Client: The target is an HhH-GPD domain-containing protein from Parvarchaeum, possibly just one domain of it.

Target sequence: MKDNELKLFGSEIKTEAERFAKLCKKGKRWGGNAVLIILDSCLDSTGLNYFTVVLPKVNYFREKYIKSGKVLNCSDFSKINKNELLTLFKNKRVWAAMKEICKVISKKDPKKSEIEALKEWAKNADPFKFKEDEIGRIKGVGLSTFQYLRIQSGVDTIMPDKVIMNWITRNFKPLKNPYECISEGMKISKRYGISQTELCWSIWIKESGELNRIKIE

Starting minibinder: QSSSEEEREKELRLAKELLEMQIQDAIQIIQQMKDSGGNGEINEELMEELMELMMPIMKTIMEIIRLR

Backbone model:
Amino acid sequence: MKDNELKLFGSEIKTEAERFAKLCKKGKRWGGNAVLIILDSCLDSTGLNYFTVVLPKVNYFREKYIKSGKVLNCSDFSKINKNELLTLFKNKRVWAAMKEICKVISKKDPKKSEIEALKEWAKNADPFKFKEDEIGRIKGVGLSTFQYLRIQSGVDTIMPDKVIMNWITRNFKPLKNPYECISEGMKISKRYGISQTELCWSIWIKESGELNRIKIE
Amino acid sequence: QSSSEEEREKELRLAKELLEMQIQDAIQIIQQMKDSGGNGEINEELMEELMELMMPIMKTIMEIIRLR
């Protein structure tokens, strides 16, 4: 029982965290829609509550633009009126970053699906050199957004956001910087026998207080 | 025509959802202003963000009225 992940989070959190982690590993978040995966990652960078603020906004975008057929792929993102985007979320820098990420993905091999392009980028991307990366160097893409996009693109890794860093600091040790968060998160995941991605989702779900909302999903 | 009515009802539902999200955004900004202004200073950046939401909120309300 010691070092068991149930001891860390409990079984209900584990069940939901496993579900999200499996979707991430398979590239199936948002049905594998690259535009929605990128949007989810960019909105999450703002420090807003993921489950009560980010998810509703992504779902609204899906209904209005994706399901309607107005946006079929990353290159179509520029077709959306800028003022409409700002009514959904006022942050111009978030939308600018999303536009540049979509542009990078839209220029990948046209013989590959966009989710395949995201997975290939994520697998080859190095968080310790993220400012040299074609996505990581985009203005408005910080290390945490970079890592979260990689998680959603199937890479087993740690997002060094405020929530994860605070949780590790409270339960294990003070962290000097986000890179140490990645290293310590990896050590914790090995110690308790869960994937790094599952660790992140367990922490996010626990710290959100939104477990019951998530279970209704 | 029933397709047009079905589309109008969908747009009304989406507009109501958007308004709810916009109001939540405004409430969170007000809460941040209360938390960060504990020493009597007004956070000008948060005030500007709040004011930037007013036109989008009004536009969404007008859209709801237009749709029913």

Which site are we discussing?

Consultant: A largely helical patch of the target, including P56, K57, Y60, E63, K64, T87 and L88, with loop residues such as V53 and K90. All structures and binding effects here are inferred by computation, not observed.

Client: The first mutant changes the binder's M to L at position 21 and E to A at position 41.

Consultant: The start has no reliable pose, so neither old residue has assignable contacts. The pair is predicted to be advantageous and becomes the working design. L21, in the first helix, rests against the target's P56 and K57, while A41 makes no lasting contact. Leucine may seat better than flexible methionine, but neither edit is isolated.

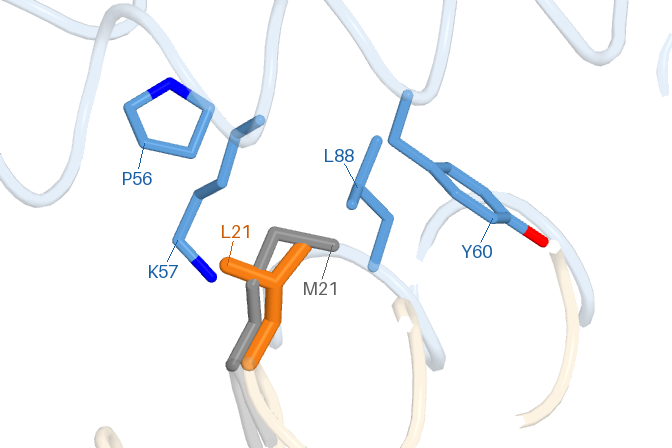
M to L at position 21 beside P56, K57, Y60 and L88, with the old side chain gray, the new one orange and target residues blue. In every panel, a dashed line is a polar contact in that particular model; the discussion ignores those that don't recur across predictions.

Client: What about A to S at position 15?

Consultant: Binder A15 has no steady partner on the target. The edit is predicted to be tolerated, with no gain, so alanine stays. Serine finds no partner either, which probably explains the indifference.

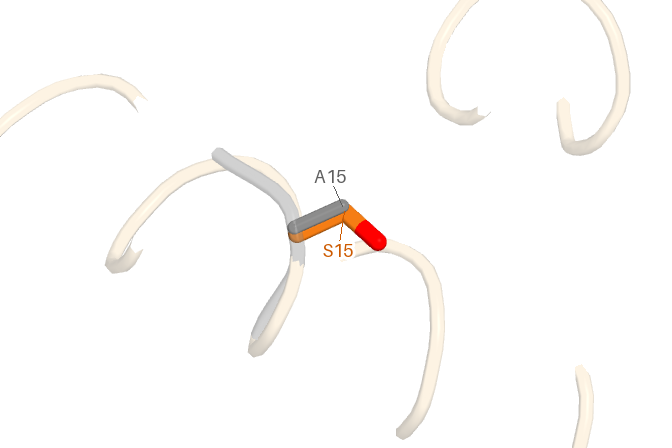
A to S at position 15, with no target residue near enough to draw.

Client: Next, E to N at position 11, L to F at position 18 and P to M at position 56.

Consultant: Binder E11 pairs with target K64, L18 nestles against Y60, T87 and L88, and binder P56 meets T87. The mutant ranks worse and is dropped. Its pose becomes uncertain, perhaps through crowding by phenylalanine or the lost salt bridge.

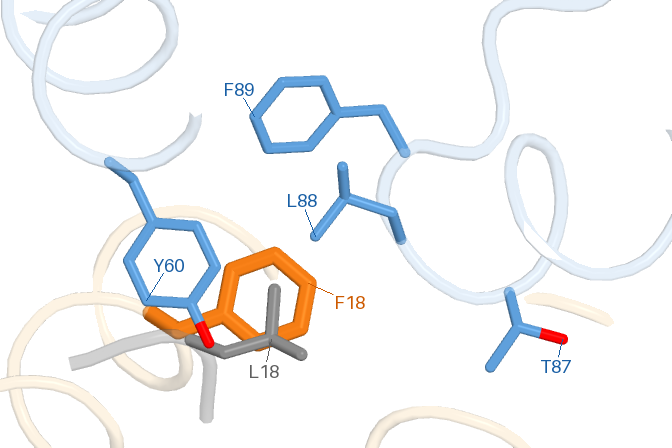
L to F at position 18, near target Y60, T87, L88 and F89.

Client: And L to A at position 53?

Consultant: Binder L53, in the second helix, leans on target K90. Trimming it is predicted to be harmless but no improvement, so leucine stays. Alanine loses the contact, suggesting that it contributes little.

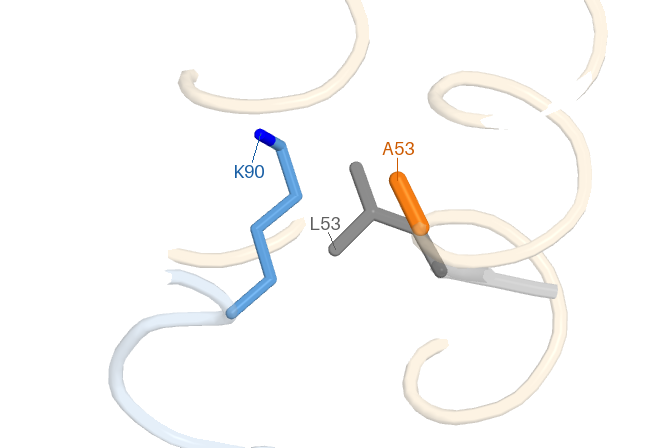
L to A at position 53, beside target K90.

Client: How does P to L at position 56 fare?

Consultant: The binder's proline lies against target T87. This edit is predicted to boost binding greatly and is kept. Leucine still meets T87, while binder E52 takes over from E49 and L53 at target K90, forming a salt bridge. Proline disrupts helical hydrogen bonding, so removing it plausibly lets the second helix settle.

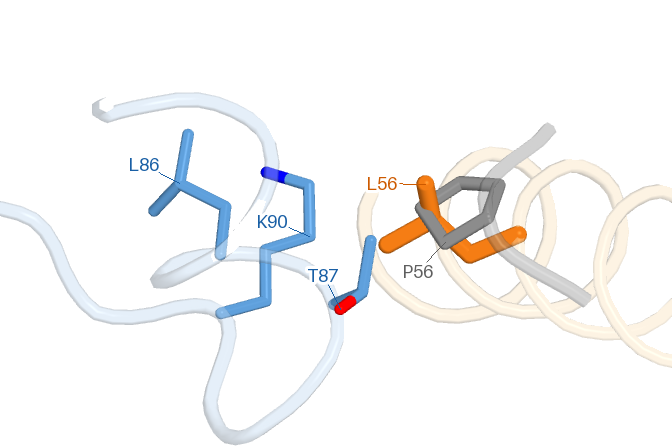
P to L at position 56, near target L86, T87 and K90.

Client: Now L to R at position 14, Q to K at position 22, Q to E at position 24 and Q to G at position 28.

Consultant: Binder L14 covers target Y60 and K64, and Q22 hydrogen-bonds to the T87 backbone. Q24 grazes T52 and V53, and Q28 grazes L48. The predicted effect is strongly negative, so none is kept. No dependable pose remains. Arginine beside K64 could be repelled, and glycine could weaken the helix.

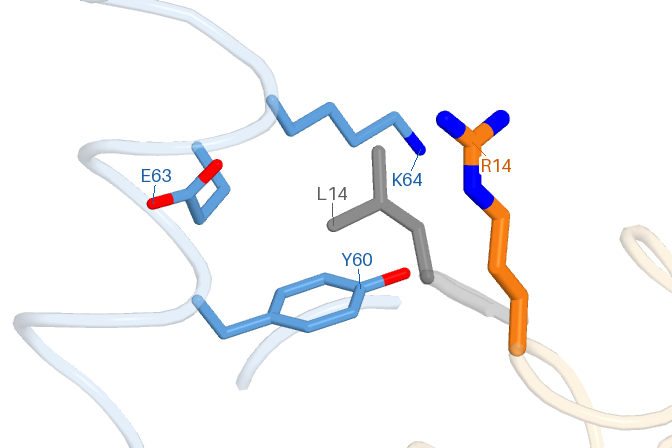
L to R at position 14, near target Y60, E63 and K64.

Client: What does E to M at position 17 do?

Consultant: Binder E17 only brushes target Y60. The mutant ranks about the same and is not adopted. Methionine lies more fully against the ring, apparently too little gain to matter alone.

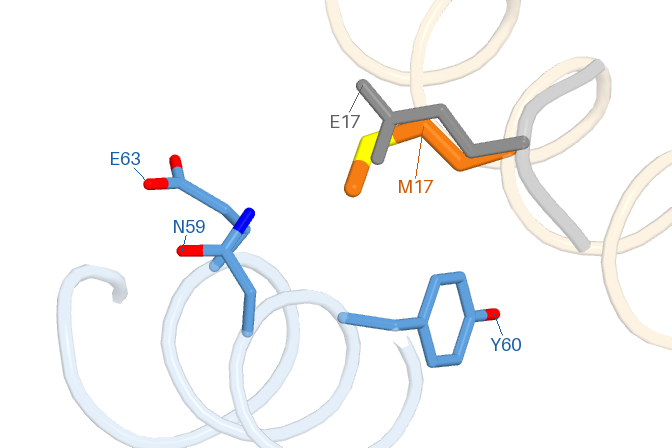
E to M at position 17, near target N59, Y60 and E63.

Client: And L to Y at position 56?

Consultant: Binder L56 sits on target T87. The edit is predicted to be harmful, so leucine remains. Tyrosine reaches L86 and K90 too, and binder E49 regains contact with K90. More contact need not mean better fit: the ring may be too bulky here.

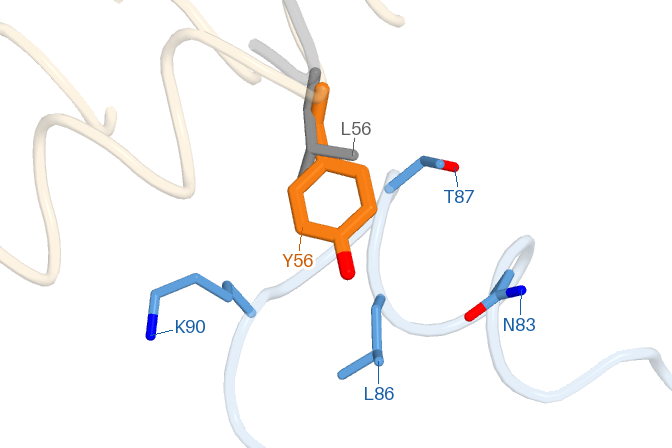
L to Y at position 56, near target N83, L86, T87 and K90.

Client: Suppose E to M at position 17 comes with L to Q at position 53.

Consultant: Binder E17 skims target Y60, and L53 now has no regular contact. Together the edits are predicted to be helpful, and both carry forward. M17 lies on Y60, and Q53 just reaches K90. Since methionine alone changes little, the gain may come from a polar residue suiting position 53, or from the combination.

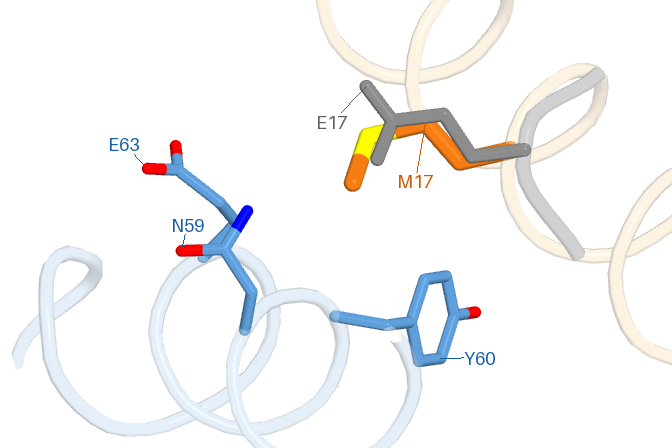
E to M at position 17, with target N59, Y60 and E63.

Client: Next, L to W at position 14, M to Y at position 17, Q to E at position 24 and E to Y at position 49.

Consultant: Binder L14 contacts target Y60, E63 and K64, and M17 contacts Y60. Q24 lightly touches T52 and V53, as E49 does K90. The set is predicted to be very damaging and is discarded. Those contacts persist, and Y17 and Y49 add hydrogen bonds to the backbone of target P56 and K90, respectively. The contacts don't explain the loss, though the large rings may fit awkwardly.

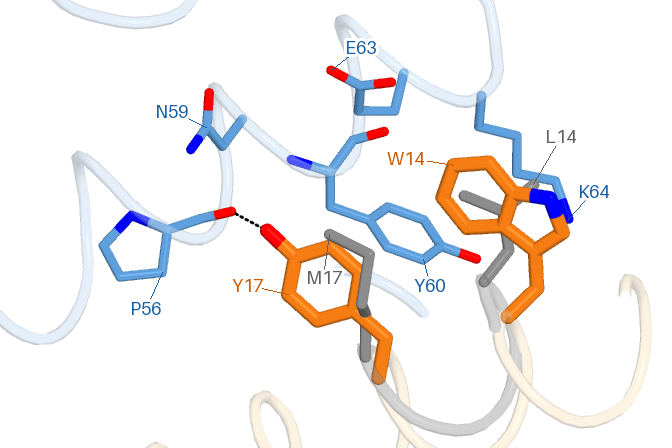
L to W at position 14 and M to Y at position 17, near target P56, Y60, E63 and K64.

Client: What about M to L at position 17 with E to L at position 52?

Consultant: Binder M17 rests on target Y60, while E52 lies along K90 and pairs with its charge. This mutant ranks worse and is set aside. Both leucines keep the packing, but the salt bridge disappears, a plausible cause.

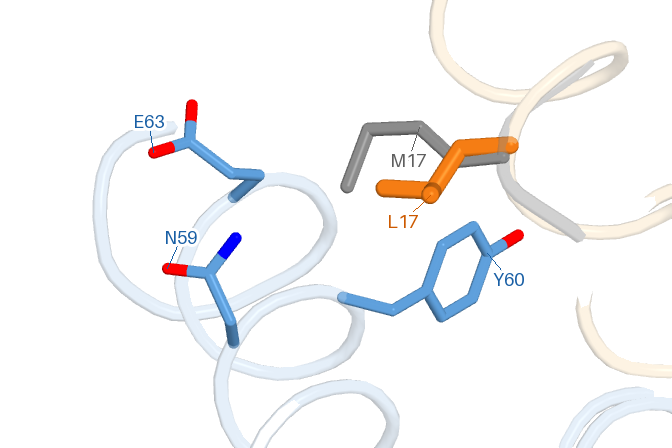
M to L at position 17, near target N59, Y60 and E63.

Client: Then M to K at position 17, Q to M at position 22, E to D at position 52 and L to Y at position 56.

Consultant: Binder M17 meets target Y60, Q22 bonds to the T87 backbone, E52 pairs with K90, and L56 meets T87. These edits are predicted to diminish binding sharply and are not retained. K17, D52 and Y56 keep those partners, but M22 loses the hydrogen bond. That may compound the cost of tyrosine, already unfavorable alone.

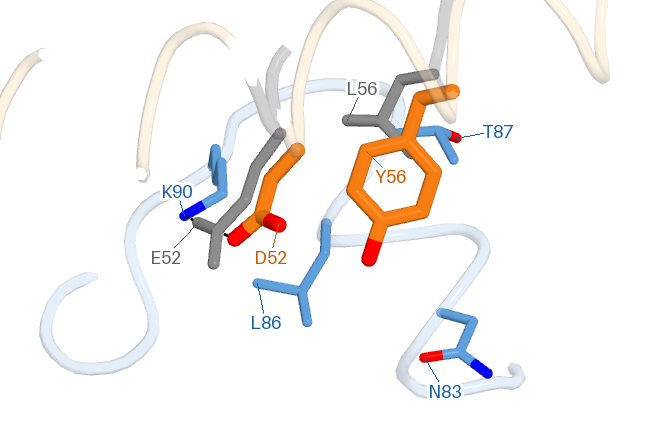
L to Y at position 56 and E to D at position 52, near target L86, T87 and K90.

Client: Consider L to N at position 14, L to A at position 18, L to I at position 21 and Q to R at position 53.

Consultant: The binder's three leucines surround target Y60, with L21 also on P56 and K57, while Q53 grazes K90. The mutant ranks far worse, so the working design stands. Its placement is unreliable, probably because smaller, polar or differently branched side chains erode the hydrophobic face.

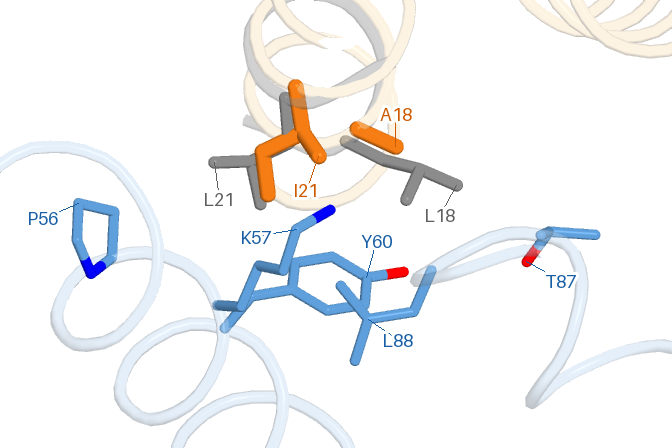
L to I at position 21 and L to A at position 18, overlaid on the earlier pose near target P56, K57, Y60, T87 and L88.

Client: How about Q to I at position 28, I to K at position 42 and E to D at position 49?

Consultant: Binder Q28 and I42 have no persistent contacts, and E49 only skims target K90. The predicted effect is positive, and all are adopted. D49 forms a salt bridge with K90, I28 brushes L48, and K42 has no partner. The charge pair is a likely contributor, though not isolated.

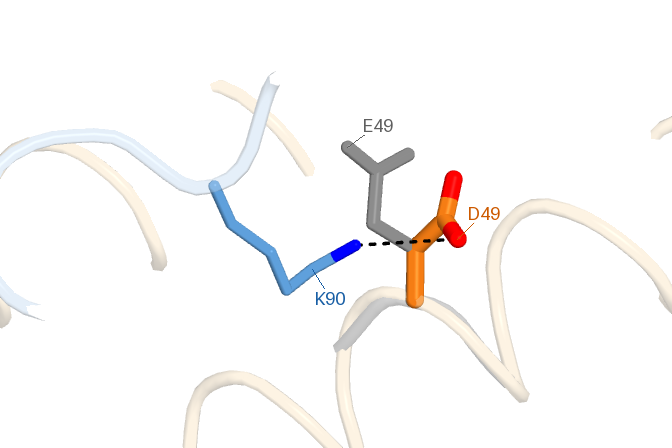
E to D at position 49, beside target K90.

Client: And D to N at position 25?

Consultant: Binder D25 makes a salt bridge with target K57. The edit is predicted to be damaging, so aspartate stays. Asparagine hydrogen-bonds to K57 and the L88 backbone, and binder I28 settles against L48. As the two side chains are similar in size, the lost charge probably matters.

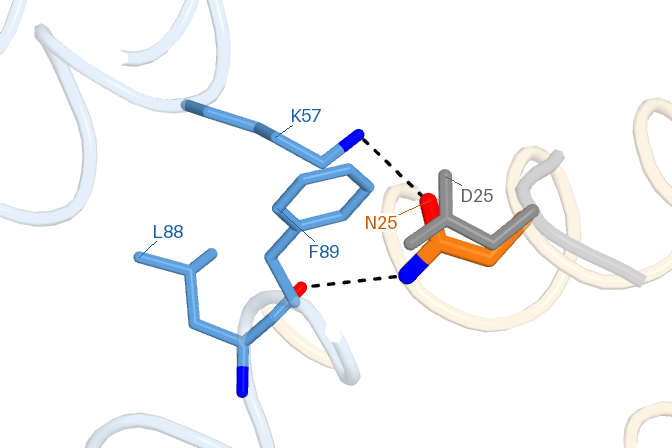
D to N at position 25, near target K57, L88 and F89.

Client: Now E to Y at position 11, L to M at position 21, D to G at position 25 and E to Q at position 52.

Consultant: Binder E11 grazes target K64, L21 sits against P56, K57 and Y60, and D25 and E52 pair with K57 and K90. The combination is predicted to be very harmful and is dropped. No pose is trustworthy, plausibly because those acidic anchors vanish together with the leucine.

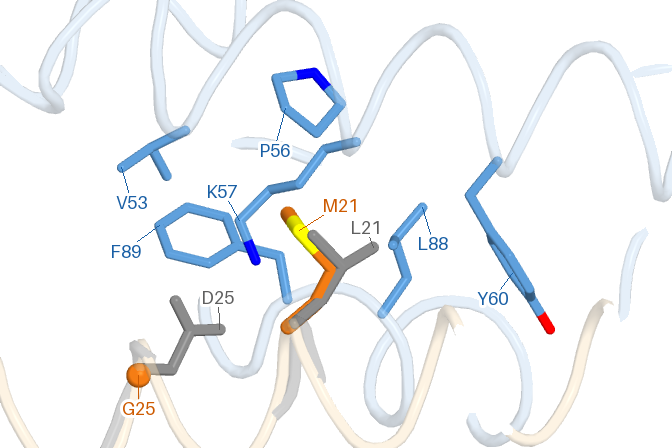
L to M at position 21 and D to G at position 25, overlaid on the earlier pose near target P56, K57, Y60 and L88.

Client: Next, E to K at position 9, K to E at position 10, G to R at position 37 and M to R at position 51.

Consultant: None of these binder residues, in the helices or the loop at 37, holds a contact with the target. The mutant ranks better and becomes the working design. Only E10 comes near the target, beside the like-charged E63, so the contacts don't explain the gain.

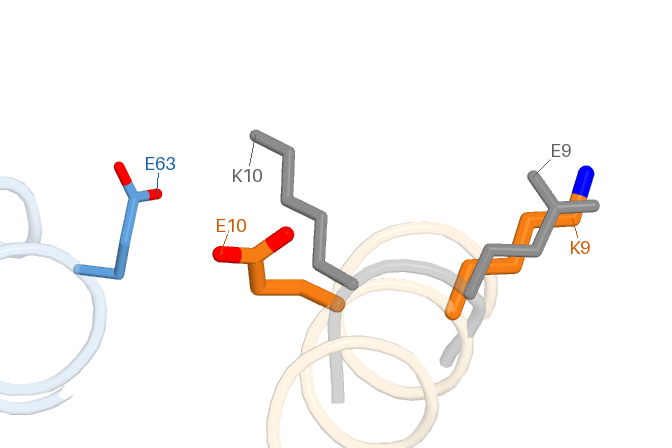
K to E at position 10 and E to K at position 9, with target E63.

Client: What about L to F at position 14 and L to F at position 18?

Consultant: Binder L14 lies against target Y60, E63 and K64, and L18 against Y60, T87 and L88. The predicted effect is strongly negative, so the leucines stay. The pose is no longer well defined, suggesting too little room for both rings.

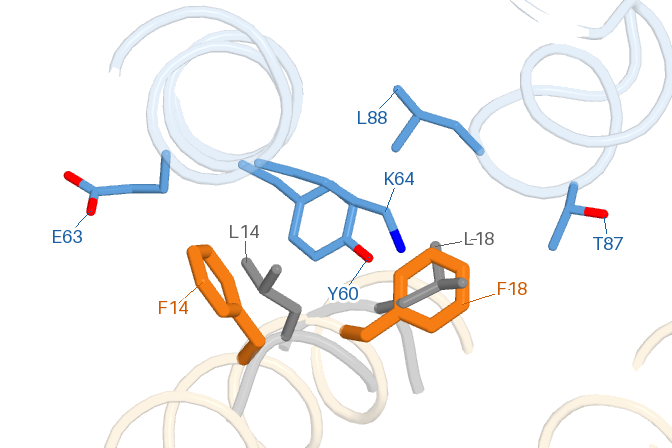
L to F at positions 14 and 18, near target Y60, E63, K64, T87 and L88.

Client: Which design is best overall?

Consultant: The working design that gained K9, E10, R37 and R51. It ranks far better than the start, with a confidently predicted interface.

Final sequence: QSSSEEERKEELRLAKMLLELQIQDAIIIIQQMKDSRGNGAKNEELMEDLREQMMLIMKTIMEIIRLR

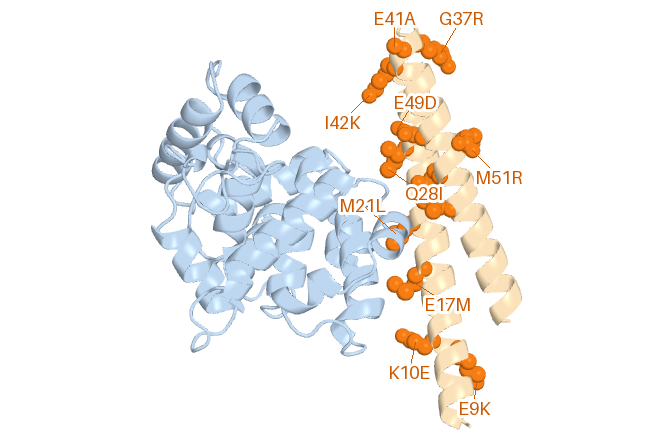
The final complex, with the target pale blue, the binder pale orange and side chains that differ from the start as orange spheres.

Client: So what does this target want from a binder?

Consultant: The predictions favor a hydrophobic helical face around target Y60, made of binder L14, L18 and L21 with M17 alongside, plus leucine at binder position 56 against T87. Around it they favor acids facing the target's lysines: D25 for K57, and D49 and E52 for K90. In the final model, binder R13 also pairs with E63, Q22 and Q24 hydrogen-bond to the backbone of T87 and T52, and I28 rests on V53.

They disfavor proline or tyrosine at binder position 56 and losing the charge at 25. Less certainly, because those edits come in groups, they argue against aromatic, polar or small replacements for the first helix's interface leucines, and against removing the acid at 52 or the hydrogen bond at 22.